Designing an antibody Fv against Naegleria enhancer of rudimentary homolog

The target is enhancer of rudimentary homolog from Naegleria, possibly a single domain of it: MSKGHSILLVQFEKSAQSRTYFDYESVSEMADGVCKLFERSLKKINSSKSKVQYSVADLHDWIDRLTDITCLTFKDAAYIPHDRDWIKKTVYNHLKKTVEKANKSNNNNN

The starting antibody has these heavy and light variable domains: VH: QVQLVQSGAEVKKPGASVKVSCKASGYTFINFDVSWVRQAPGQGIEWMGWIGPLLGTSNYAQKVQGRVTMTTDRSTSTAYMDLRSLRSDDTAVYYCARGRDNGVGSSSYDYYMDVWGQGTTVTVSS VL: DVVMTQSPLSLPVTLGQPASISCRSSQSNPWLRRYANYNWFQQRPGQSPRRLIYKVSNRDSGVPDRFSGSGSGTDFTLKISRVEAEDVGFYYCMQETLVTSTFGGGTKVEIK

The two are predicted to dock like this:
């Protein structure tokens, strides 16, 4: 099992039948996965629009209203559990890094 | 003291553009979206959109989509609203207001539109 | 495309008497209603709007306790238990959901 392998456990609705999991090769991929799940939810809600931009506030409100969410990360031969607040912070940092990389790329092209 | 201070009144001709500034102080600018609304004379309040300084993302009301650009400058804690191809029915008072909190560990909505700028009158006439 | 319908549009009130303003959201999508918050704003003549109530029933700091908000589903109410002269002005409800916000048309409160 590779370092940083992550298992995201999600319950979307009150029904236990809405429980599922996703696995990722890294924490960064898990954070991107959370964003993609939210973006799919936005598309369902706004099906007449091809693209809807959102703020971190929108994403965090969505995460807070999930019935349950937990992430397990592989480190030192064990999986370490992380709660909703850790996931929100991790996704926040992921989005921040993505914007910073885009800005550096634009500056290098200029 | 949390404060939003807007640029002064503008008189424009149809077809021109206007750029209204909104300088924030007394809070961590990057953590909050900035919302823009307007109010035509004798009319109600109309939401125009928001801009988030953290991600640089924005969303605009359909009525102004394609004619408006909202931006921020983090170094000066200032938001801007640029409205192009002005018409007489764009005559209004334009307000900025503090948007939703994007920070970790706080409710996004406790501060939403809790602080408003003083307003900027934009008059569009021939 | 949400419409927030306020009633009445004009509300003349006797000093010291109660006032009530209704707001209805046209939001039909049950998923978007899950993320909706409802707010009330006051605008005194010549002034910027001021938030009174957020998340249906929470009063902002400095808002007198004669103001109260209530409601559920798509129907929301602002009440003033005893109107004072300083309450003259316009009142707006607002729905906010993920990514968007919509104001109601406004209610003019005046002393008769």
């Amino acid at each position: 099992m590779s370092k940083g392998h992550s298992i995201l456990l999600v319950q979307f609705e009150k029904s236990a039948q809405s429980r599922t999991y996703f696995d990722y090769e890294s924490v960064s991929e898990m954070a991107d996965g959370v964003c993609k799940l939210f973006e799919r939810s936005l598309k369902k809600i706004n099906s007449s629009k091809s693209k809807v931009q959102y703020s971190v506030a929108d994403l965090h409100d969505w995460i807070d209203r999930l019935t349950d969410i937990t992430c397990l990360t592989f480190k030192d031969a064990a999986y370490i559990p992380h709660d909703r607040d850790w996931i929100k912070k991790t996704v926040y940092n992921h989005l921040k890094k993505t914007v910073e990389k885009a800005n550096k790329s634009n500056n290098n092209n200029n | 003291q949390v404060q939003l201070v807007q640029s002064g009144a503008e008189v424009k001709k149809p077809g021109a553009s206007v750029k209204v500034s909104c300088k924030a102080s007394g809070y961590t600018f990057i953590n909050f979206d900035v919302s823009w609304v307007r109010q035509a004379p004798g009319q109600g309040i109309e939401w125009m959109g928001w801009i988030g300084p953290l991600l640089g993302t924005s969303n605009y009301a359909q009525k102004v989509q394609g004619r408006v650009t909202m931006t921020t400058d983090r170094s000066t804690s200032t938001a801007y609203m640029d409205l192009r191809s002005l018409r007489s029915d764009d005559t209004a008072v334009y307000y900025c207001a503090r948007g939703r909190d994007n920070g970790v560990g706080s409710s996004s909505y406790d501060y939403y539109m809790d602080v408003w700028g003083q307003g900027t009158t934009v008059t569009v006439s021939s | 495309d949400v419409v927030m319908t306020q009633s009445p549009l004009s509300l003349p009130v006797t000093l010291g008497q109660p006032a009530s303003i209704s707001c209805r959201s046209s939001q039909s999508n049950p998923w978007l209603r899950r993320y909706a918050n409802y707010n009330w704003f006051q605008q005194r003549p010549g002034q910027s709007p001021r938030r009174l109530i957020y998340k249906v029933s929470n009063r902002d700091s400095g808002v007198p306790d004669r103001f109260s908000g209530s409601g559920s589903g798509t129907d929301f109410t602002l009440k003033i238990s005893r109107v004072e002269a300083e309450d003259v002005g316009f009142y707006y409800c607002m729905q906010e959901t993920l990514v968007t916000s919509t104001f109601g048309g406004g209610t003019k409160v005046e002393i008769k």

The site combines target loop residues Glu13 and Val52 to Ser55 with helical surfaces spanning Phe38 to Ile45, Val56 to Arg65 and Lys88 to Val99. Numbering runs sequentially along each chain, and antibody residues are marked heavy or light. Nothing here was measured; all structures and binding effects are model predictions. Each design is compared with the template, the best design so far, initially the starting antibody.

What does heavy Ser58Ile do in CDR-H2, where the serine's backbone hydrogen-bonds to target Gln53? The design is predicted to bind much more weakly, with no reliable pose. Isoleucine could make the same backbone bond, so the contact offers no explanation, though a bulky, branched side chain may distort the loop.

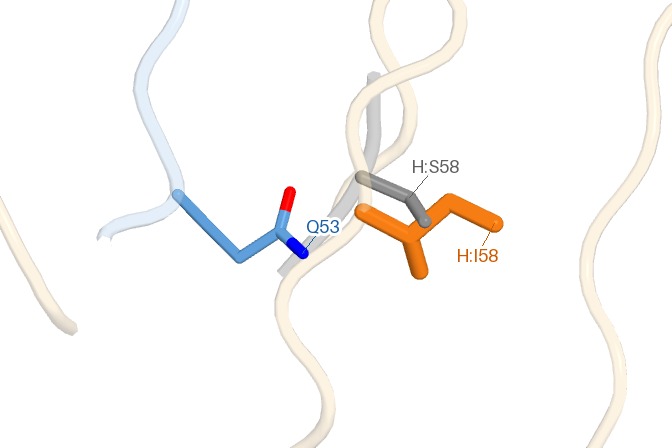
Heavy Ser58Ile beside target Gln53, with the old side chain gray, the new one orange and target residues blue. These views use one predicted model apiece and draw its polar contacts as dashes; a bond that most other predictions lack is treated as absent in the text.

How does heavy Leu55Tyr + Asn59Asp + Arg100Thr fare? In CDR-H2, Leu55 rests against target Ser55, Val56, Leu95 and Val99, while Asn59 grazes Gln53. Arg100, in CDR-H3, hydrogen-bonds to target Ser55, contacts Ala57 and forms a salt bridge with Asp58. The modelled interface deteriorates sharply, leaving the antibody's placement uncertain. Crowding of the hydrophobic patch or loss of the salt bridge could be responsible.

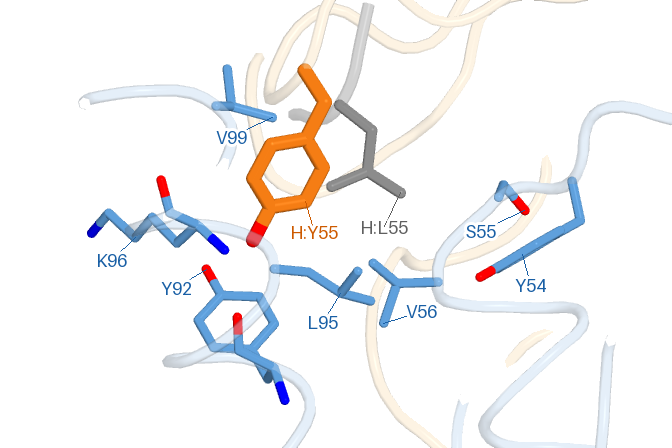
Heavy Leu55Tyr, overlaid on the template near target Val56, Leu95 and Val99.

What follows from light Arg34Leu? This CDR-L1 arginine pairs with target Glu13 and bonds to Arg65 through its backbone. Predicted binding is far weaker, and no dependable pose emerges. Leucine cannot form the salt bridge, which suggests that the positive charge matters.

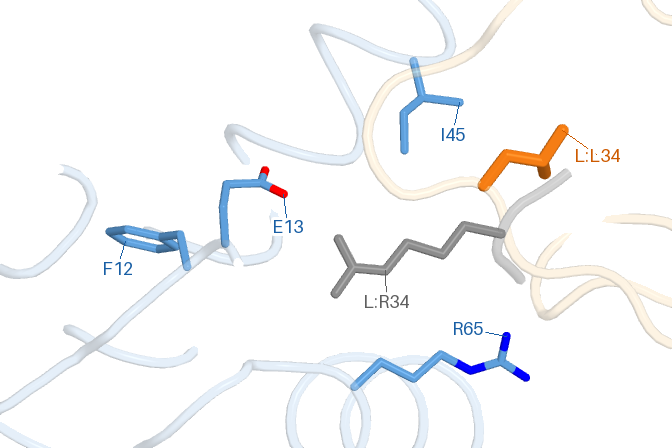
Light Arg34Leu, overlaid on the template near target Glu13 and Arg65.

What about heavy Ser108Asp + light Leu32Asn + light Tyr35Ile? The CDR-H3 serine touches target Ala57, while in CDR-L1 the leucine meets Ile45 and the tyrosine lies against Trp62 and Arg65. This design is predicted to bind more weakly. Heavy Asp108 finds no steady partner, light Asn32 only brushes Arg65, and light Ile35 contacts Asp61. Heavy Leu54 also loses Val56, and light Arg34 its backbone bond. Reduced hydrophobic packing and an added acid near target carboxylates may both contribute.

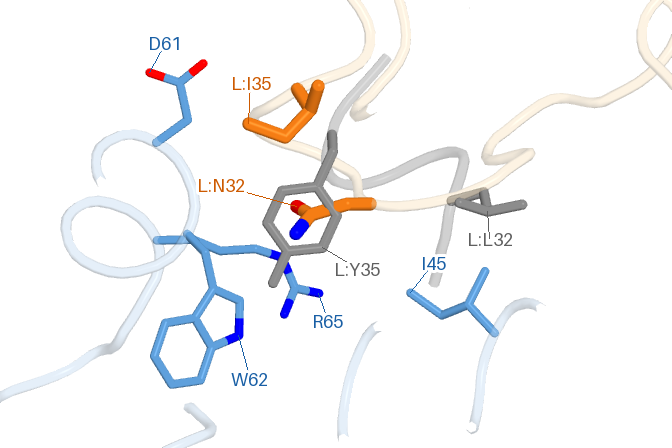
Light Tyr35Ile and Leu32Asn with target Ile45, Asp61, Trp62 and Arg65.

What is the effect of heavy Arg100Pro + heavy Gly103Phe + light Trp31Tyr? Arg100 holds target Asp58, Gly103 in CDR-H3 skims His60, and Trp31 in CDR-L1 leans on Glu13. The modelled interface deteriorates greatly and has no trustworthy geometry. Besides removing a charge, adding proline and replacing glycine may reshape CDR-H3.

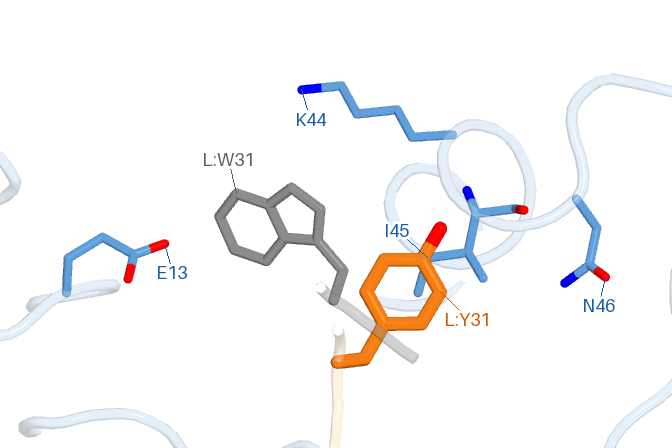
Light Trp31Tyr, overlaid on the template near target Glu13, Lys44 and Ile45.

And heavy Arg100Tyr alone, at the position contacting target Ser55, Ala57 and Asp58? It is predicted to bind much more weakly, without a convincing pose. This isolates the arginine, whose long, charged side chain probably anchors CDR-H3 to Asp58 as a neutral ring cannot.

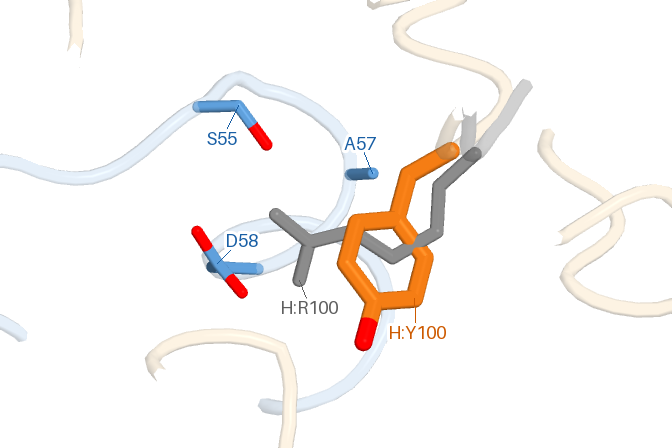
Heavy Arg100Tyr, overlaid on the template near target Ser55, Ala57 and Asp58.

How does the model treat heavy Leu54Gly + light Tyr35Phe + light Leu98His? Leu54 in CDR-H2 covers target Val56 and Tyr92, Tyr35 meets Trp62 and Arg65, and Leu98 in CDR-L3 sits against Leu42 and Asp58. Predicted binding falls steeply, and the pose is unresolved. Losing two leucines plausibly costs hydrophobic packing, though the blame cannot be divided.

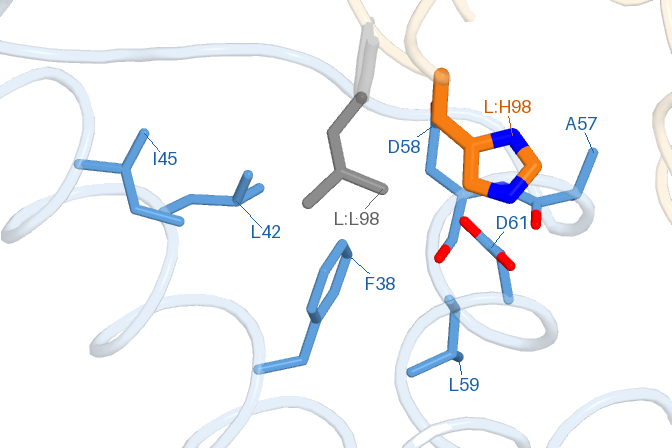
Light Leu98His, overlaid on the template near target Phe38, Leu42 and Asp58.

What comes of heavy Asp33Tyr + Asn59Val + Arg100Gly? Asp33 in CDR-H1 and Arg100 both hydrogen-bond to target Ser55, and Asn59 lies just within reach of Gln53. The modelled interface deteriorates severely, with no credible placement. Both hydrogen-bonding groups are replaced, although losing the arginine might suffice.

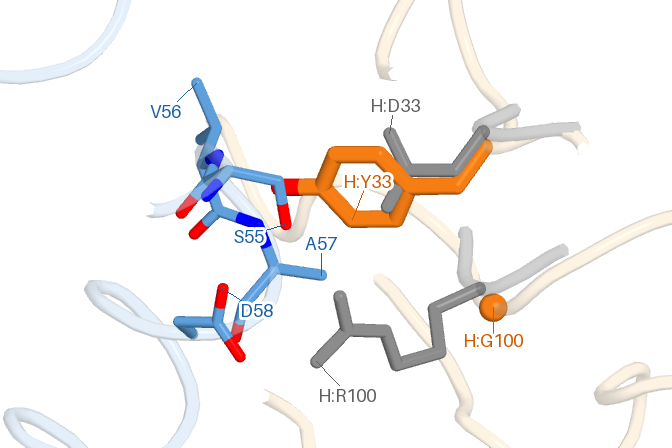
Heavy Arg100Gly and Asp33Tyr, overlaid on the template near target Ser55 to Asp58.

Where does heavy Leu54Ile + heavy Gly103Leu + light Tyr35Glu lead? The original residues contact target Val56 and Tyr92, His60 (faintly), and Trp62 and Arg65, respectively. The design is predicted to bind far more weakly and cannot be positioned reliably. Glutamate gives up ring packing near acidic Asp61, and CDR-H3 may need its glycine, but neither idea is tested separately.

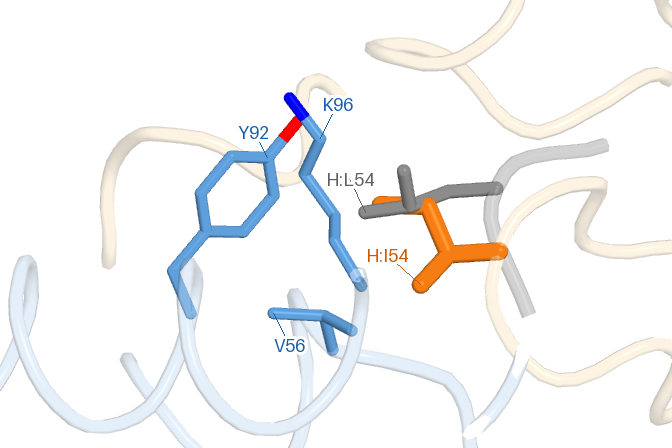
Heavy Leu54Ile with target Val56, Tyr92 and Lys96.

What happens with heavy Arg100Ala + light Arg34His + light Tyr35Phe? The arginines pair with target Asp58 and Glu13, respectively, and the tyrosine rests on Trp62 and Arg65. The modelled interface deteriorates markedly, leaving no reliable pose. Losing both salt bridges is the likely cause, so little can be inferred about the phenylalanine.

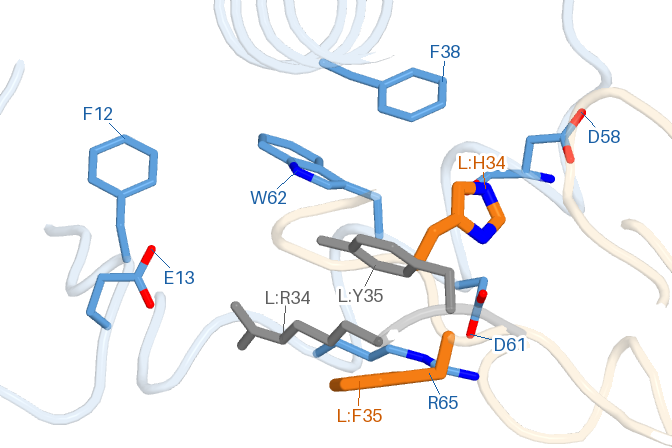
Light Arg34His and Tyr35Phe, overlaid on the template near target Glu13, Trp62 and Arg65.

What does heavy Asn102Leu change? This CDR-H3 asparagine hydrogen-bonds to target Ser55 and the backbone of Val56 and Ala57, also nestling against the latter two. Predicted binding is much weaker, with the pose in doubt. Leucine is similar in size but has no amide, so it probably leaves those backbone groups unsatisfied.

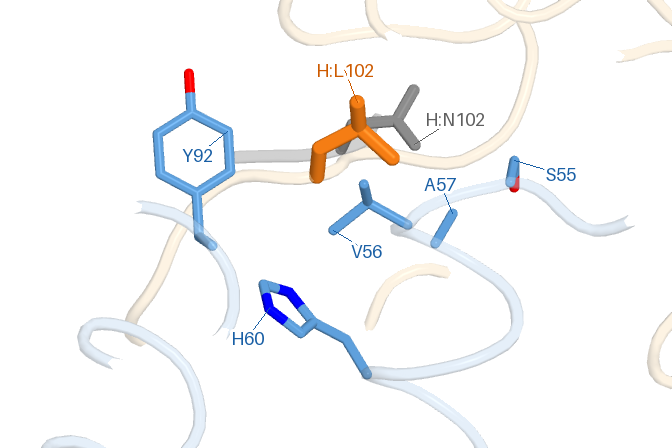
Heavy Asn102Leu with target Ser55, Val56 and Ala57.

How does heavy Trp50Tyr + heavy Arg100His + light Leu98Trp compare? Trp50 in CDR-H2 lies along target Gln53 to Ser55, while Arg100 and Leu98 both contact Asp58. It is predicted to bind much more weakly, with no dependable arrangement. Histidine is shorter than arginine and mostly neutral, and the other mutations may disturb the fit as well.

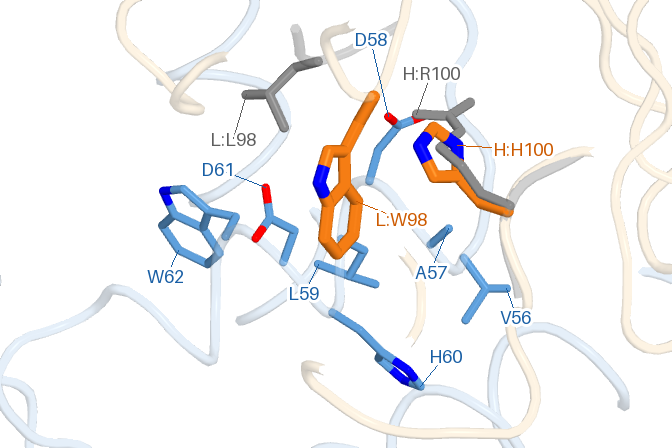
Light Leu98Trp and heavy Arg100His, overlaid on the template near target Ala57, Asp58 and Asp61.

What results from heavy Ser58Ala + heavy Asp101Tyr + light Asp60Ala? Ser58 makes its backbone bond to target Gln53, Asp101 in CDR-H3 grazes Ala57, and Asp60 in CDR-L2 has no lasting contact. Predicted binding is essentially unchanged, and the starting antibody remains the template. Heavy Ala58 keeps the bond, suggesting that small size matters more than the hydroxyl, and the other two positions stay peripheral. Elsewhere, bonds to target Ala57, His60 and Arg65 appear, while heavy Asn102 loses its bond to Ser55.

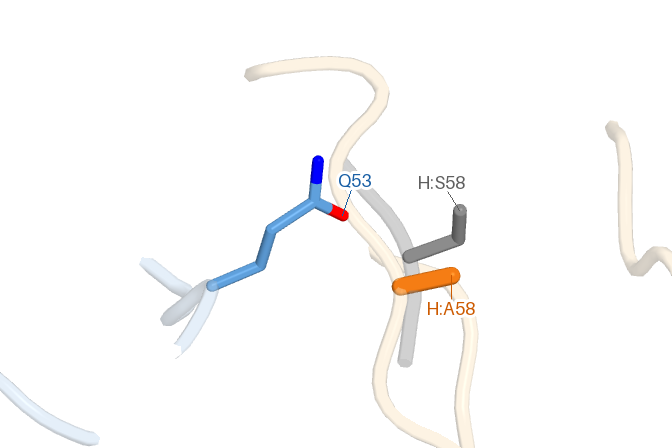
Heavy Ser58Ala beside target Gln53.

What about heavy Ser108Tyr, where the serine touches only target Ala57? The modelled interface improves, and this design becomes the template. The tyrosine lies against Ala57, His60, Asp61 and Asp64, and hydrogen-bonds to Asp64, Lys88 and the His60 backbone. Heavy Leu54 gains Lys96 and light Tyr35 gains Asp61, while heavy Leu55 loses Ser55 and light Val99 loses Val52. A neutral ring with a polar tip apparently covers helix surface that serine cannot reach.

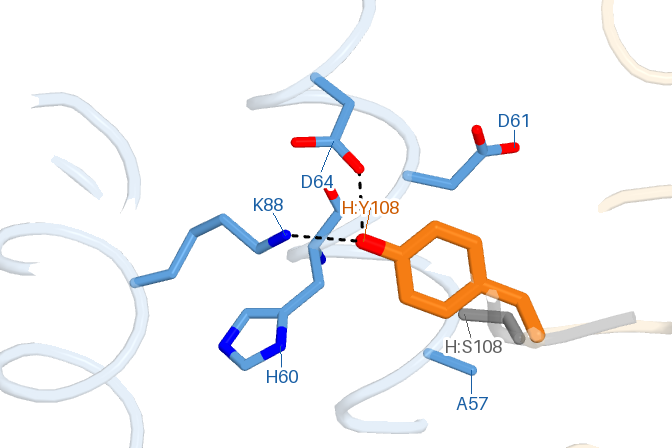
Heavy Ser108Tyr with target Ala57, His60, Asp61, Asp64 and Lys88.

How does this template respond to heavy Arg100Tyr + heavy Tyr109His + light Tyr35Glu? Arg100 pairs with target Asp58, Tyr109 in CDR-H3 touches and hydrogen-bonds to Asp61, and Tyr35 contacts Asp61, Trp62 and Arg65. The design is predicted to bind far more weakly, with no settled pose. The salt bridge is again removed, and the glutamate may be repelled by Asp61.

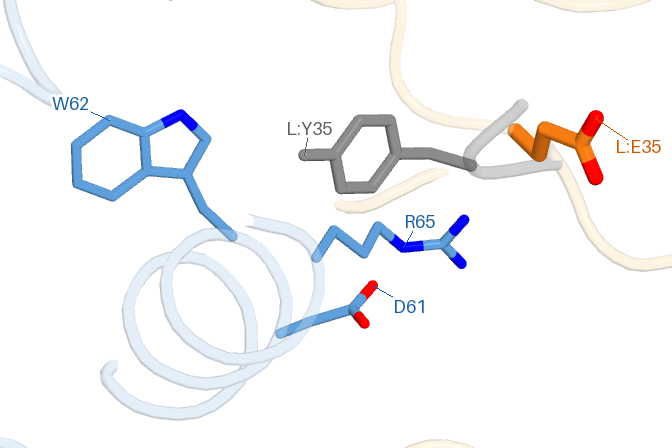
Light Tyr35Glu, overlaid on the template near target Asp61, Trp62 and Arg65.

What does heavy Asn31Asp + Asp101Tyr + Tyr111Arg do? Asn31 in CDR-H1 brushes target Tyr92, Asp101 skims Ala57, and Tyr111 in CDR-H3 has no steady partner. This design is predicted to bind more tightly and becomes the template. The new residues remain just as peripheral, although heavy Leu55 regains Ser55 and light Val99 regains Val52. Direct contacts do not explain the gain; a more positive CDR-H3 might suit the acidic helix, but no single mutation can be credited.

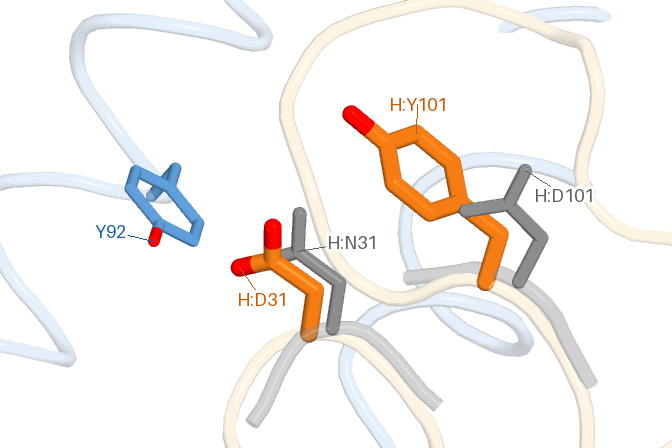
Heavy Asn31Asp and Asp101Tyr, shown with target Tyr92.

The best design thus carries heavy Asn31Asp + Asp101Tyr + Ser108Tyr + Tyr111Arg. It is predicted to bind much more tightly than the starting antibody, with a confidently modelled interface: VH: QVQLVQSGAEVKKPGASVKVSCKASGYTFIDFDVSWVRQAPGQGIEWMGWIGPLLGTSNYAQKVQGRVTMTTDRSTSTAYMDLRSLRSDDTAVYYCARGRYNGVGSSYYDRYMDVWGQGTTVTVSS VL: DVVMTQSPLSLPVTLGQPASISCRSSQSNPWLRRYANYNWFQQRPGQSPRRLIYKVSNRDSGVPDRFSGSGSGTDFTLKISRVEAEDVGFYYCMQETLVTSTFGGGTKVEIK

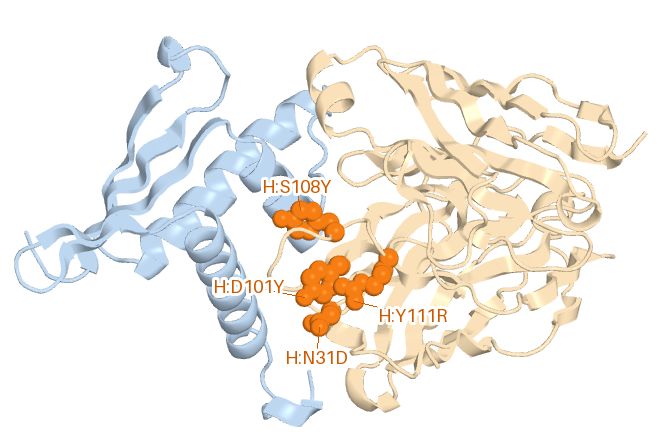
The final complex, with the target pale blue, the antibody pale orange and mutated side chains as orange spheres.

The predictions favor arginine at heavy 100 and light 34, facing target Asp58 and Glu13, asparagine at heavy 102 for the Val56 and Ala57 backbone, and a small residue at heavy 58. Tyrosine at heavy 108, reaching His60 to Asp64 and Lys88, is the one isolated improvement. With less certainty, since they changed only in combinations, the predictions favor heavy Asp33 and Trp50 at the target loop, leucines at heavy 54 and 55 and light 32 and 98 against hydrophobic patches, and tyrosines at heavy 109 and light 35 around Asp61. They argue against removing either salt bridge, replacing the asparagine's amide with hydrocarbon, crowding heavy 58 and, more tentatively, placing acids beside Asp61 and Asp64.